The target is a response regulator from Hyphomicrobiales.

Target sequence: MSADPSGSSTNVLVVEDEMVLRMRAVDIVEDAGFTAVEAVNADEALSILESRSDISLLLSDIQMPGSMDGLKLAHAVHDRWPSIKIILVSGQVKYPIRTSQPIAASSASRLR

Starting nanobody, numbered sequentially along the chain: EVQLVESGGGLVQAGGSLRLSCAASGSIESILASGWYRQAPGKQRVVVASIISTGNAYYSNSVKGRFTISRDNAKNTVYLQMNSLKPEDTAVYYCWLVDGSLDRYWGQGTQVTVSS

Folding the sequences together gives this model.
Amino acid sequence: MSADPSGSSTNVLVVEDEMVLRMRAVDIVEDAGFTAVEAVNADEALSILESRSDISLLLSDIQMPGSMDGLKLAHAVHDRWPSIKIILVSGQVKYPIRTSQPIAASSASRLR
Amino acid sequence: EVQLVESGGGLVQAGGSLRLSCAASGSIESILASGWYRQAPGKQRVVVASIISTGNAYYSNSVKGRFTISRDNAKNTVYLQMNSLKPEDTAVYYCWLVDGSLDRYWGQGTQVTVSS
């Protein structure tokens, strides 16, 4: 008899600082049938990986503020936990953030 | 936009096999994850199988050992090989896909009916 972790679930560490994108990534992981573990930055992600041994996949945003961005985190995780597979994503909030380009052009156009 | 086109559903006798295909068309940057849900009459939609870009796959317990999910990245197509089909596998099967920007897409579904 063996306790086969691959037979039960894949645990995915989701690293994303922006709450809406983090919730979306968690939903995607869970909808795929895997278990999501959340981190809001690289420091929390590393702390989680140091405290448990059942994470098999890292899903991290490329752009994160703080001590370490997603590329640096991926490098650190690869060095310290080489068996963990790493996916980097570049999600965007799809809400209308219309403060930079489209709103300026849009105000001029709306009067047509 | 990305469109998902499912094919391969139909009527089959118990013990038989079907292969579902889901082709993604349109402008897609990359595929992070893809898979299949199914919804039987009067039931909630449930996960059947999924595959992540690293190759990790998930199978629900009811299909494990009978179904195989695979991807052809060159064709942006995901397949579900369904063997040893049972009447309990009767459902509408929906393809889904998530791209590298975390945008999600669903197909319209294809009916699979397994007669005893």

All structures and binding effects described here are computed predictions, not measurements.

## Candidate 1

What does I52S, in the binder's CDR2, do to the starting design?

Result: The candidate is expected to be a much weaker binder, and the starting design stays. I52 rests against the target's F34 and L57, whereas with serine the complex cannot be modelled reliably. A small polar side chain probably leaves these hydrophobic residues uncovered.

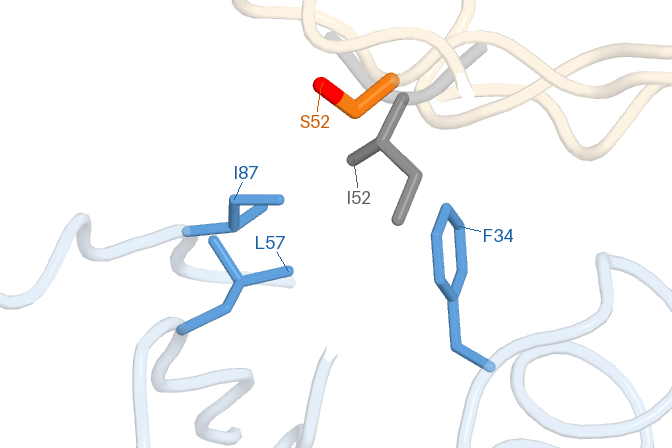
I52S overlaid on the earlier pose, with the old side chain gray, the new one orange and target residues F34, L57 and I87 blue. Here and below, any dashes link polar atoms that lie close in one sampled model; some don't hold up in repeat predictions, and the text doesn't count them.

## Candidate 2

How does G100R in CDR3 fare?

Result: The calculation favors it, making this the best design so far. Glycine and arginine form the same backbone-to-backbone hydrogen bond with target S90, while the binder's L102 loses contact with target R24. These contacts do not explain the gain, though replacing a flexible glycine may steady the loop.

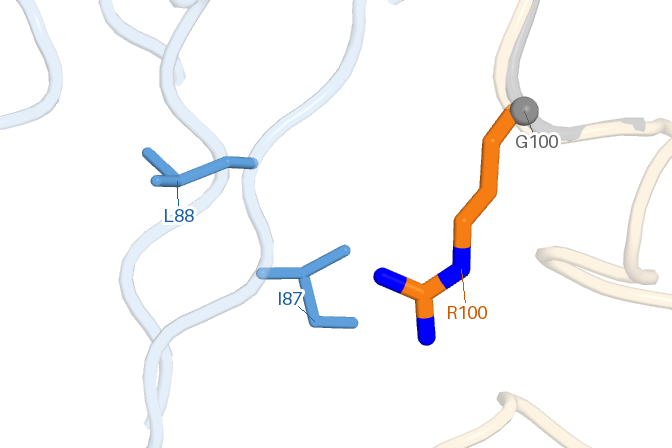
G100R with target residues I87 and L88.

## Candidate 3

With G100R in place, what follows from L102Y in CDR3?

Result: A weaker binder is expected, so leucine stays. L102 lies against the target's I28, V89 and G91. Tyrosine keeps those contacts, reaches the target's helical residues L21, R24 and A25, and adds a backbone hydrogen bond to R24. The extra contacts do not account for the decline; perhaps the larger, more polar ring fits less comfortably.

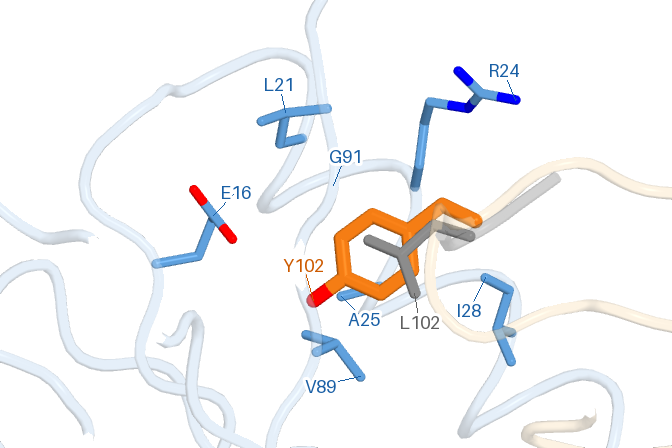
L102Y among target residues L21, R24, A25, I28, V89 and G91.

## Candidate 4

What happens with S50L + L102S, in CDR2 and CDR3?

Result: The pair is strongly disfavored by the calculation and is dropped. Beforehand, S50 touches target A32 and hydrogen-bonds to its backbone, while L102 covers the target's I28, V89 and G91. Afterwards, no dependable binding arrangement emerges. Leucine lacks serine's hydroxyl at 50, and serine offers little nonpolar surface at 102, so either mutation could be responsible.

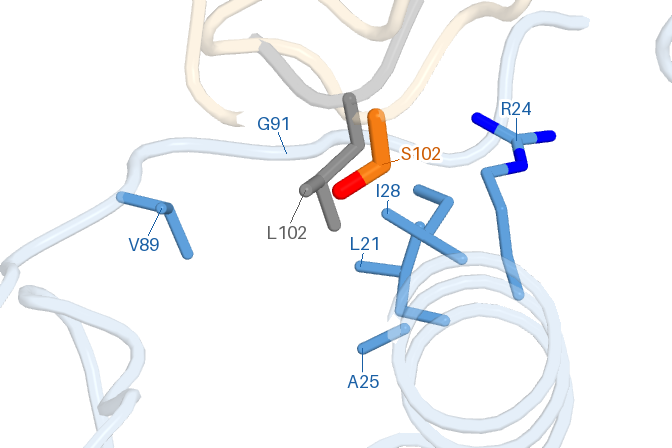
L102S overlaid on the earlier pose, near target residues I28, V89 and G91.

## Candidate 5

How does S50D + S101G, in the same loops, compare?

Result: This candidate is expected to bind far more weakly and is not kept. The binder's placement on the target becomes uncertain. Aspartate at 50 may suit the backbone of target A32 poorly, since it is charged and cannot donate a hydrogen bond as serine can. S101 only grazes the target's S90, G91 and Q92, but glycine could loosen the loop. The effects cannot be separated.

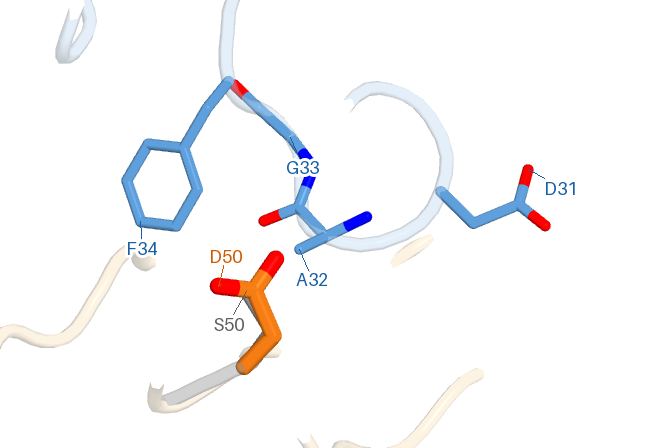
S50D overlaid on the earlier pose, with target residues D31, A32, G33 and F34.

## Candidate 6

What is the effect of L32I in CDR1?

Result: The candidate is expected to be a stronger binder, and L32I is carried forward. Leucine contacts L59 and I87 on the target's strands, while isoleucine keeps only I87. The contacts give no clear reason for the gain, although isoleucine's different branching may fit this hydrophobic surface better.

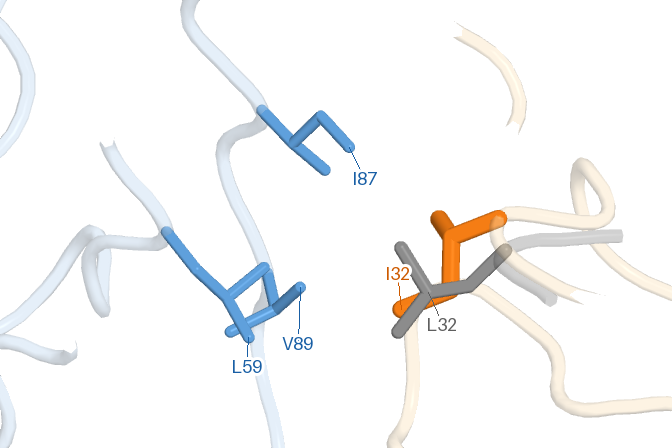
L32I beside target residues L59, I87 and V89.

## Candidate 7

What does S101H in CDR3 do?

Result: Predicted binding is about the same, and serine stays. Where serine brushes the target's loop at S90, G91 and Q92, histidine hydrogen-bonds to both the backbone and side chain of S90. However, the binder shifts and its D103 loses a salt bridge with target K94. The gain and loss may cancel.

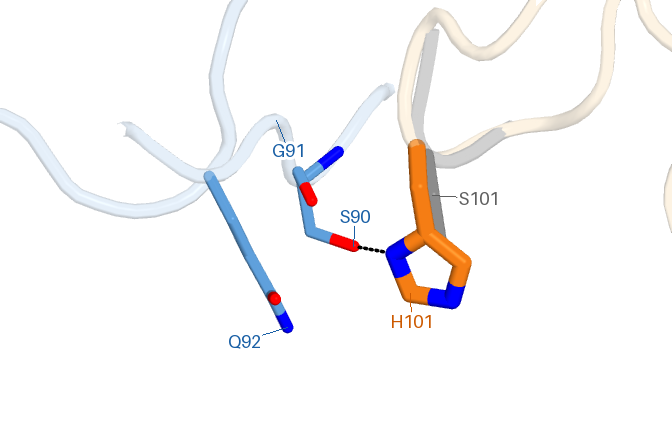
S101H with target residues S90, G91 and Q92.

## Candidate 8

How does A57L + L102I, in CDR2 and CDR3, turn out?

Result: The calculation has no real preference, so neither mutation is adopted. Binder position 57 hardly reaches target F34 with either side chain. I102 retains leucine's contacts with the target's I28, V89 and G91 and adds R24, while the binder's I52 loses contact with target L57. Both mutations preserve nonpolar character, which may be why they are tolerated together.

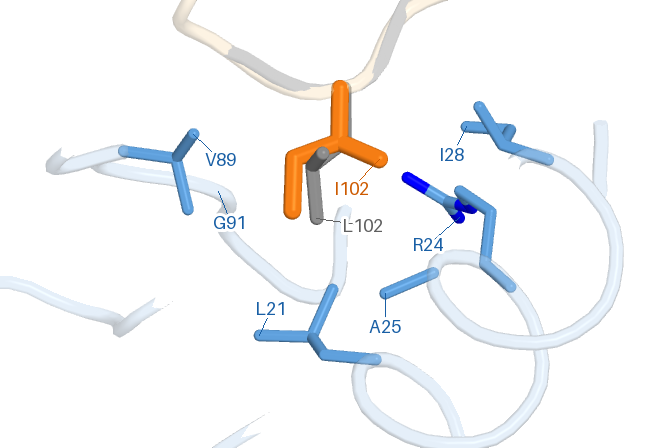
L102I among target residues R24, I28, V89 and G91.

## Candidate 9

What comes of R104E in CDR3?

Result: A much weaker binder is expected, and arginine is retained. R104 lies against target I28 and forms a salt bridge with D31 on the same helix. Glutamate still touches I28 but puts a negative charge beside D31. Turning attraction into repulsion is the likely cause, and a new backbone hydrogen bond from binder L102 to target R24 does not compensate.

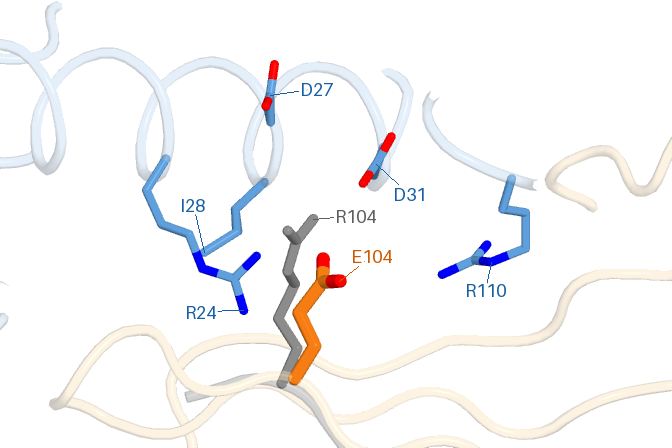
R104E with target residues R24, D27, I28, D31 and R110.

## Candidate 10

How does the design respond to I52R in CDR2?

Result: The calculation heavily disfavors it, so isoleucine stays. I52 contacts the target's F34 and L57, but the arginine variant has no trustworthy modelled position. Arginine is long and charged, and its resemblance to serine in outcome suggests that this patch needs a hydrophobic partner.

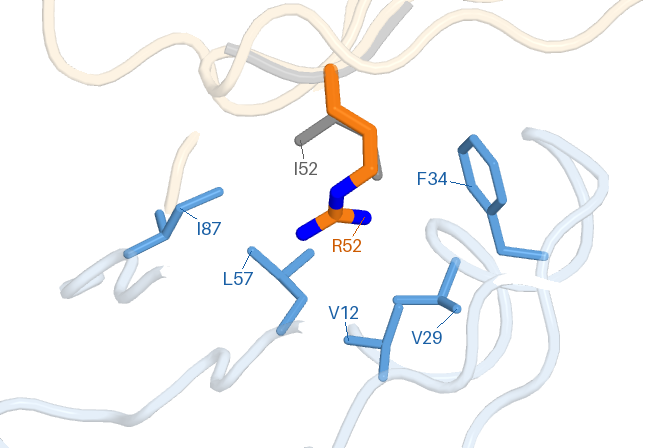
I52R overlaid on the earlier pose, with target residues V12, V29, F34, L57 and I87.

## Candidate 11

What about A57I + S101Y, in CDR2 and CDR3?

Result: This is expected to be a stronger binder, and both mutations join the best design so far. I57, like alanine, only skims target F34. Y101 settles against target S90, which serine scarcely touches, and the binder's position shifts. The ring's packing is a plausible source of the gain, but neither mutation is tested alone.

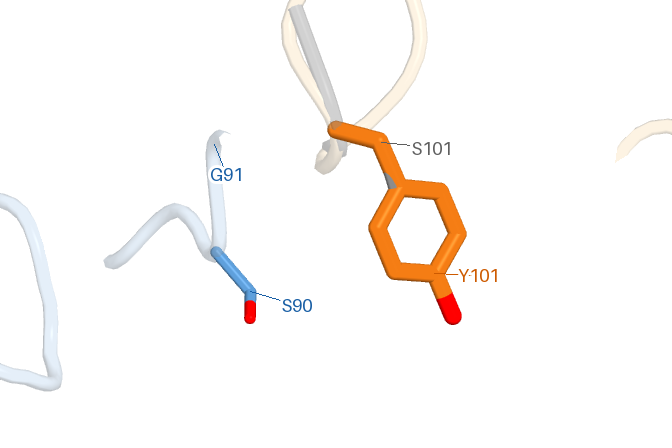
S101Y beside target residues S90 and G91.

## Candidate 12

What does W96Y, at the start of CDR3, change?

Result: It is disfavored by the calculation and left behind. Tryptophan sits against target A32, which the smaller tyrosine hardly reaches. The binder shifts, bringing its framework residue Y37 against target D31. Tryptophan's larger ring system probably covers this part of the helix better.

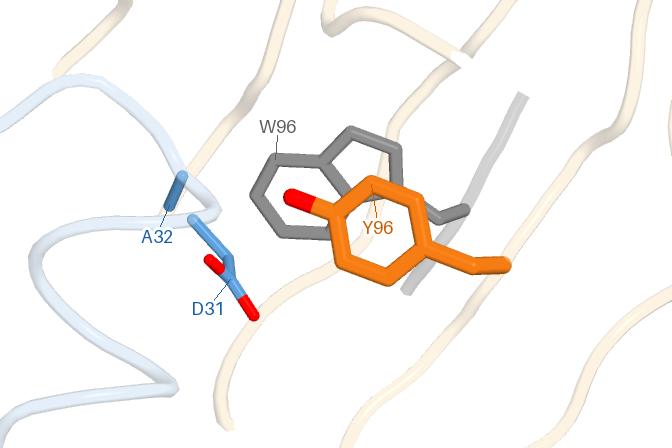
W96Y with target residues D31 and A32.

## Candidate 13

How does I57L in the binder's CDR2 compare?

Result: Expected binding is essentially unchanged, and isoleucine stays. Both side chains make only glancing contact with target F34, so their branching probably matters little at this edge of the interface.

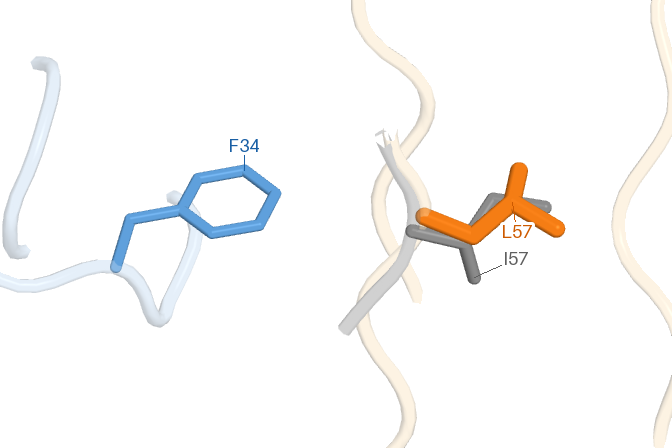
I57L near target residue F34.

## Candidate 14

What happens with I52F in CDR2?

Result: The calculation favors this candidate, which becomes the best design so far. By now I52 packs only against target F34, whereas phenylalanine spans the target's A32, F34, L57 and I87. The binder also shifts, so that its Y37 meets target D31 and its N56 meets target F34. Taken with the serine and arginine results, this suggests a hydrophobic patch with room for an aromatic ring.

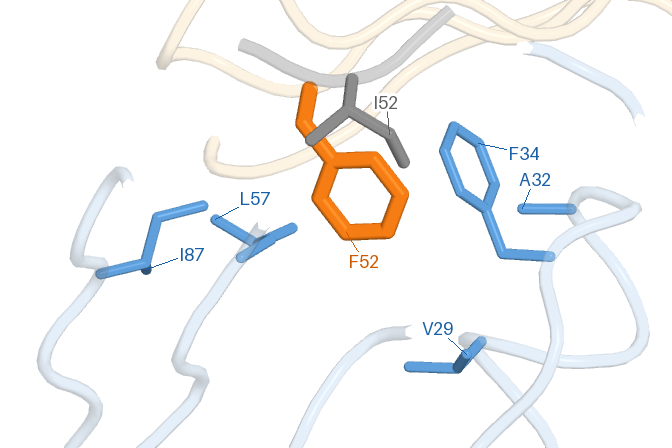
I52F among target residues V29, A32, F34, L57 and I87.

## Candidate 15

What is the effect of V98S in CDR3?

Result: It is neither favored nor disfavored to any real extent, and valine stays. Serine keeps the contact with target I28. Elsewhere, binder F52 gains contact with target V29, and binder L102 with target A25. Position 98 seems able to accept a small side chain whether polar or not.

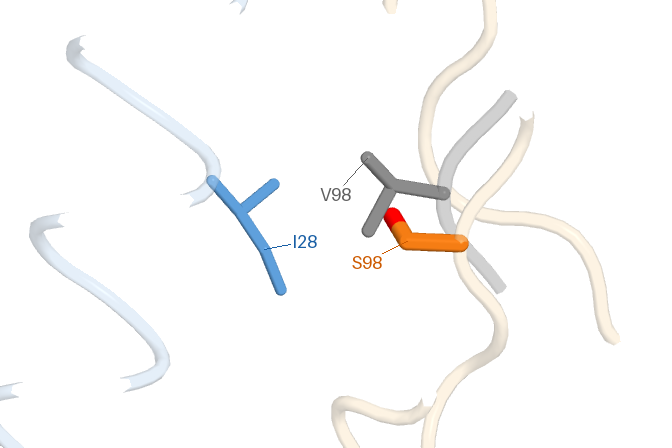
V98S beside target residue I28.

## Candidate 16

How does N56E + V98Y, in CDR2 and CDR3, fare?

Result: The pair is expected to give a weaker binder and is set aside. N56 rests on target F34, while glutamate only brushes the target's F34, S56 and K85. Y98 keeps valine's contact with target I28 and adds packing and a hydrogen bond with D31. As the binder shifts, its W96 reaches target D31 and its L102 reaches target L21, but its R104 comes away from target I28. Lost packing at 56 or crowding by tyrosine could each explain the decline.

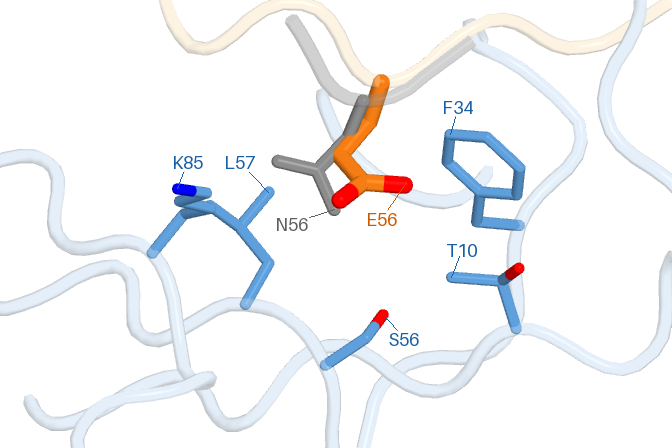
N56E with target residues T10, F34, S56, L57 and K85.

## Candidate 17

What does Y105G in CDR3 do?

Result: Predicted binding stays about level, and the mutation is not kept. Neither tyrosine nor glycine makes a consistent contact with the target, which probably explains why removing the ring matters so little.

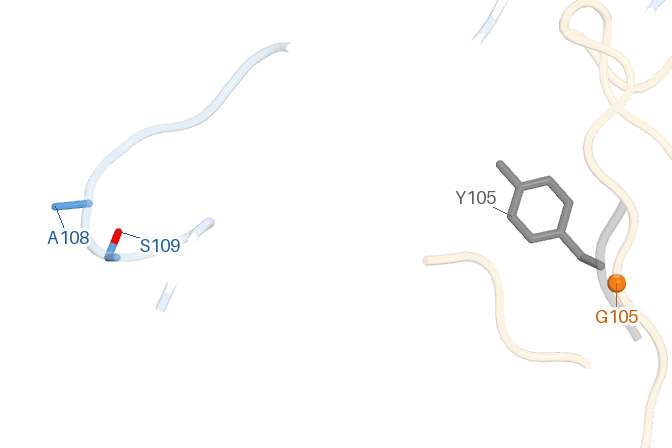
Y105G with target residues A108 and S109.

## The resulting design

The best design overall carries L32I + I52F + A57I + G100R + S101Y. It is expected to be a much stronger binder than the starting nanobody, and its interface is modelled with confidence.

Final sequence: EVQLVESGGGLVQAGGSLRLSCAASGSIESIIASGWYRQAPGKQRVVVASIFSTGNIYYSNSVKGRFTISRDNAKNTVYLQMNSLKPEDTAVYYCWLVDRYLDRYWGQGTQVTVSS

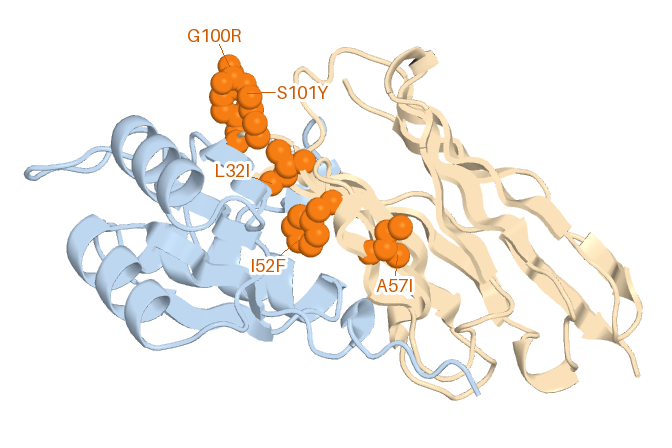
The whole final complex, with the target pale blue, the binder pale orange and the side chains that differ from the start as orange spheres.

## What does this target want from a binder?

The predictions favor hydrophobic cover for the target's F34, L57, I87 and V89. Phenylalanine is the best residue tried at binder position 52, with T54, N56 and Y58 packing nearby, and isoleucine is preferred to leucine at binder position 32.

Along the target's helix, the favored design places W96 and the small, hydrogen-bonding S50 against target A32. Target I28 is met by a compact residue at binder position 98, an aliphatic one at 102, and R104, whose positive charge pairs with target D31. At target S90, the binder's R100 supplies a backbone hydrogen bond and Y101 supplies packing, although tyrosine's benefit is seen only together with A57I. The binder's acidic D103 pairs with the target's K94 and R110.

The predictions argue against a small polar or charged residue at binder position 52, a negative charge at 104, and tyrosine at 96 or 102. Replacing S50 also looks risky, though it is tested only in pairs. The single mutations I57L, V98S and Y105G make little difference, and added contacts alone do not ensure stronger predicted binding.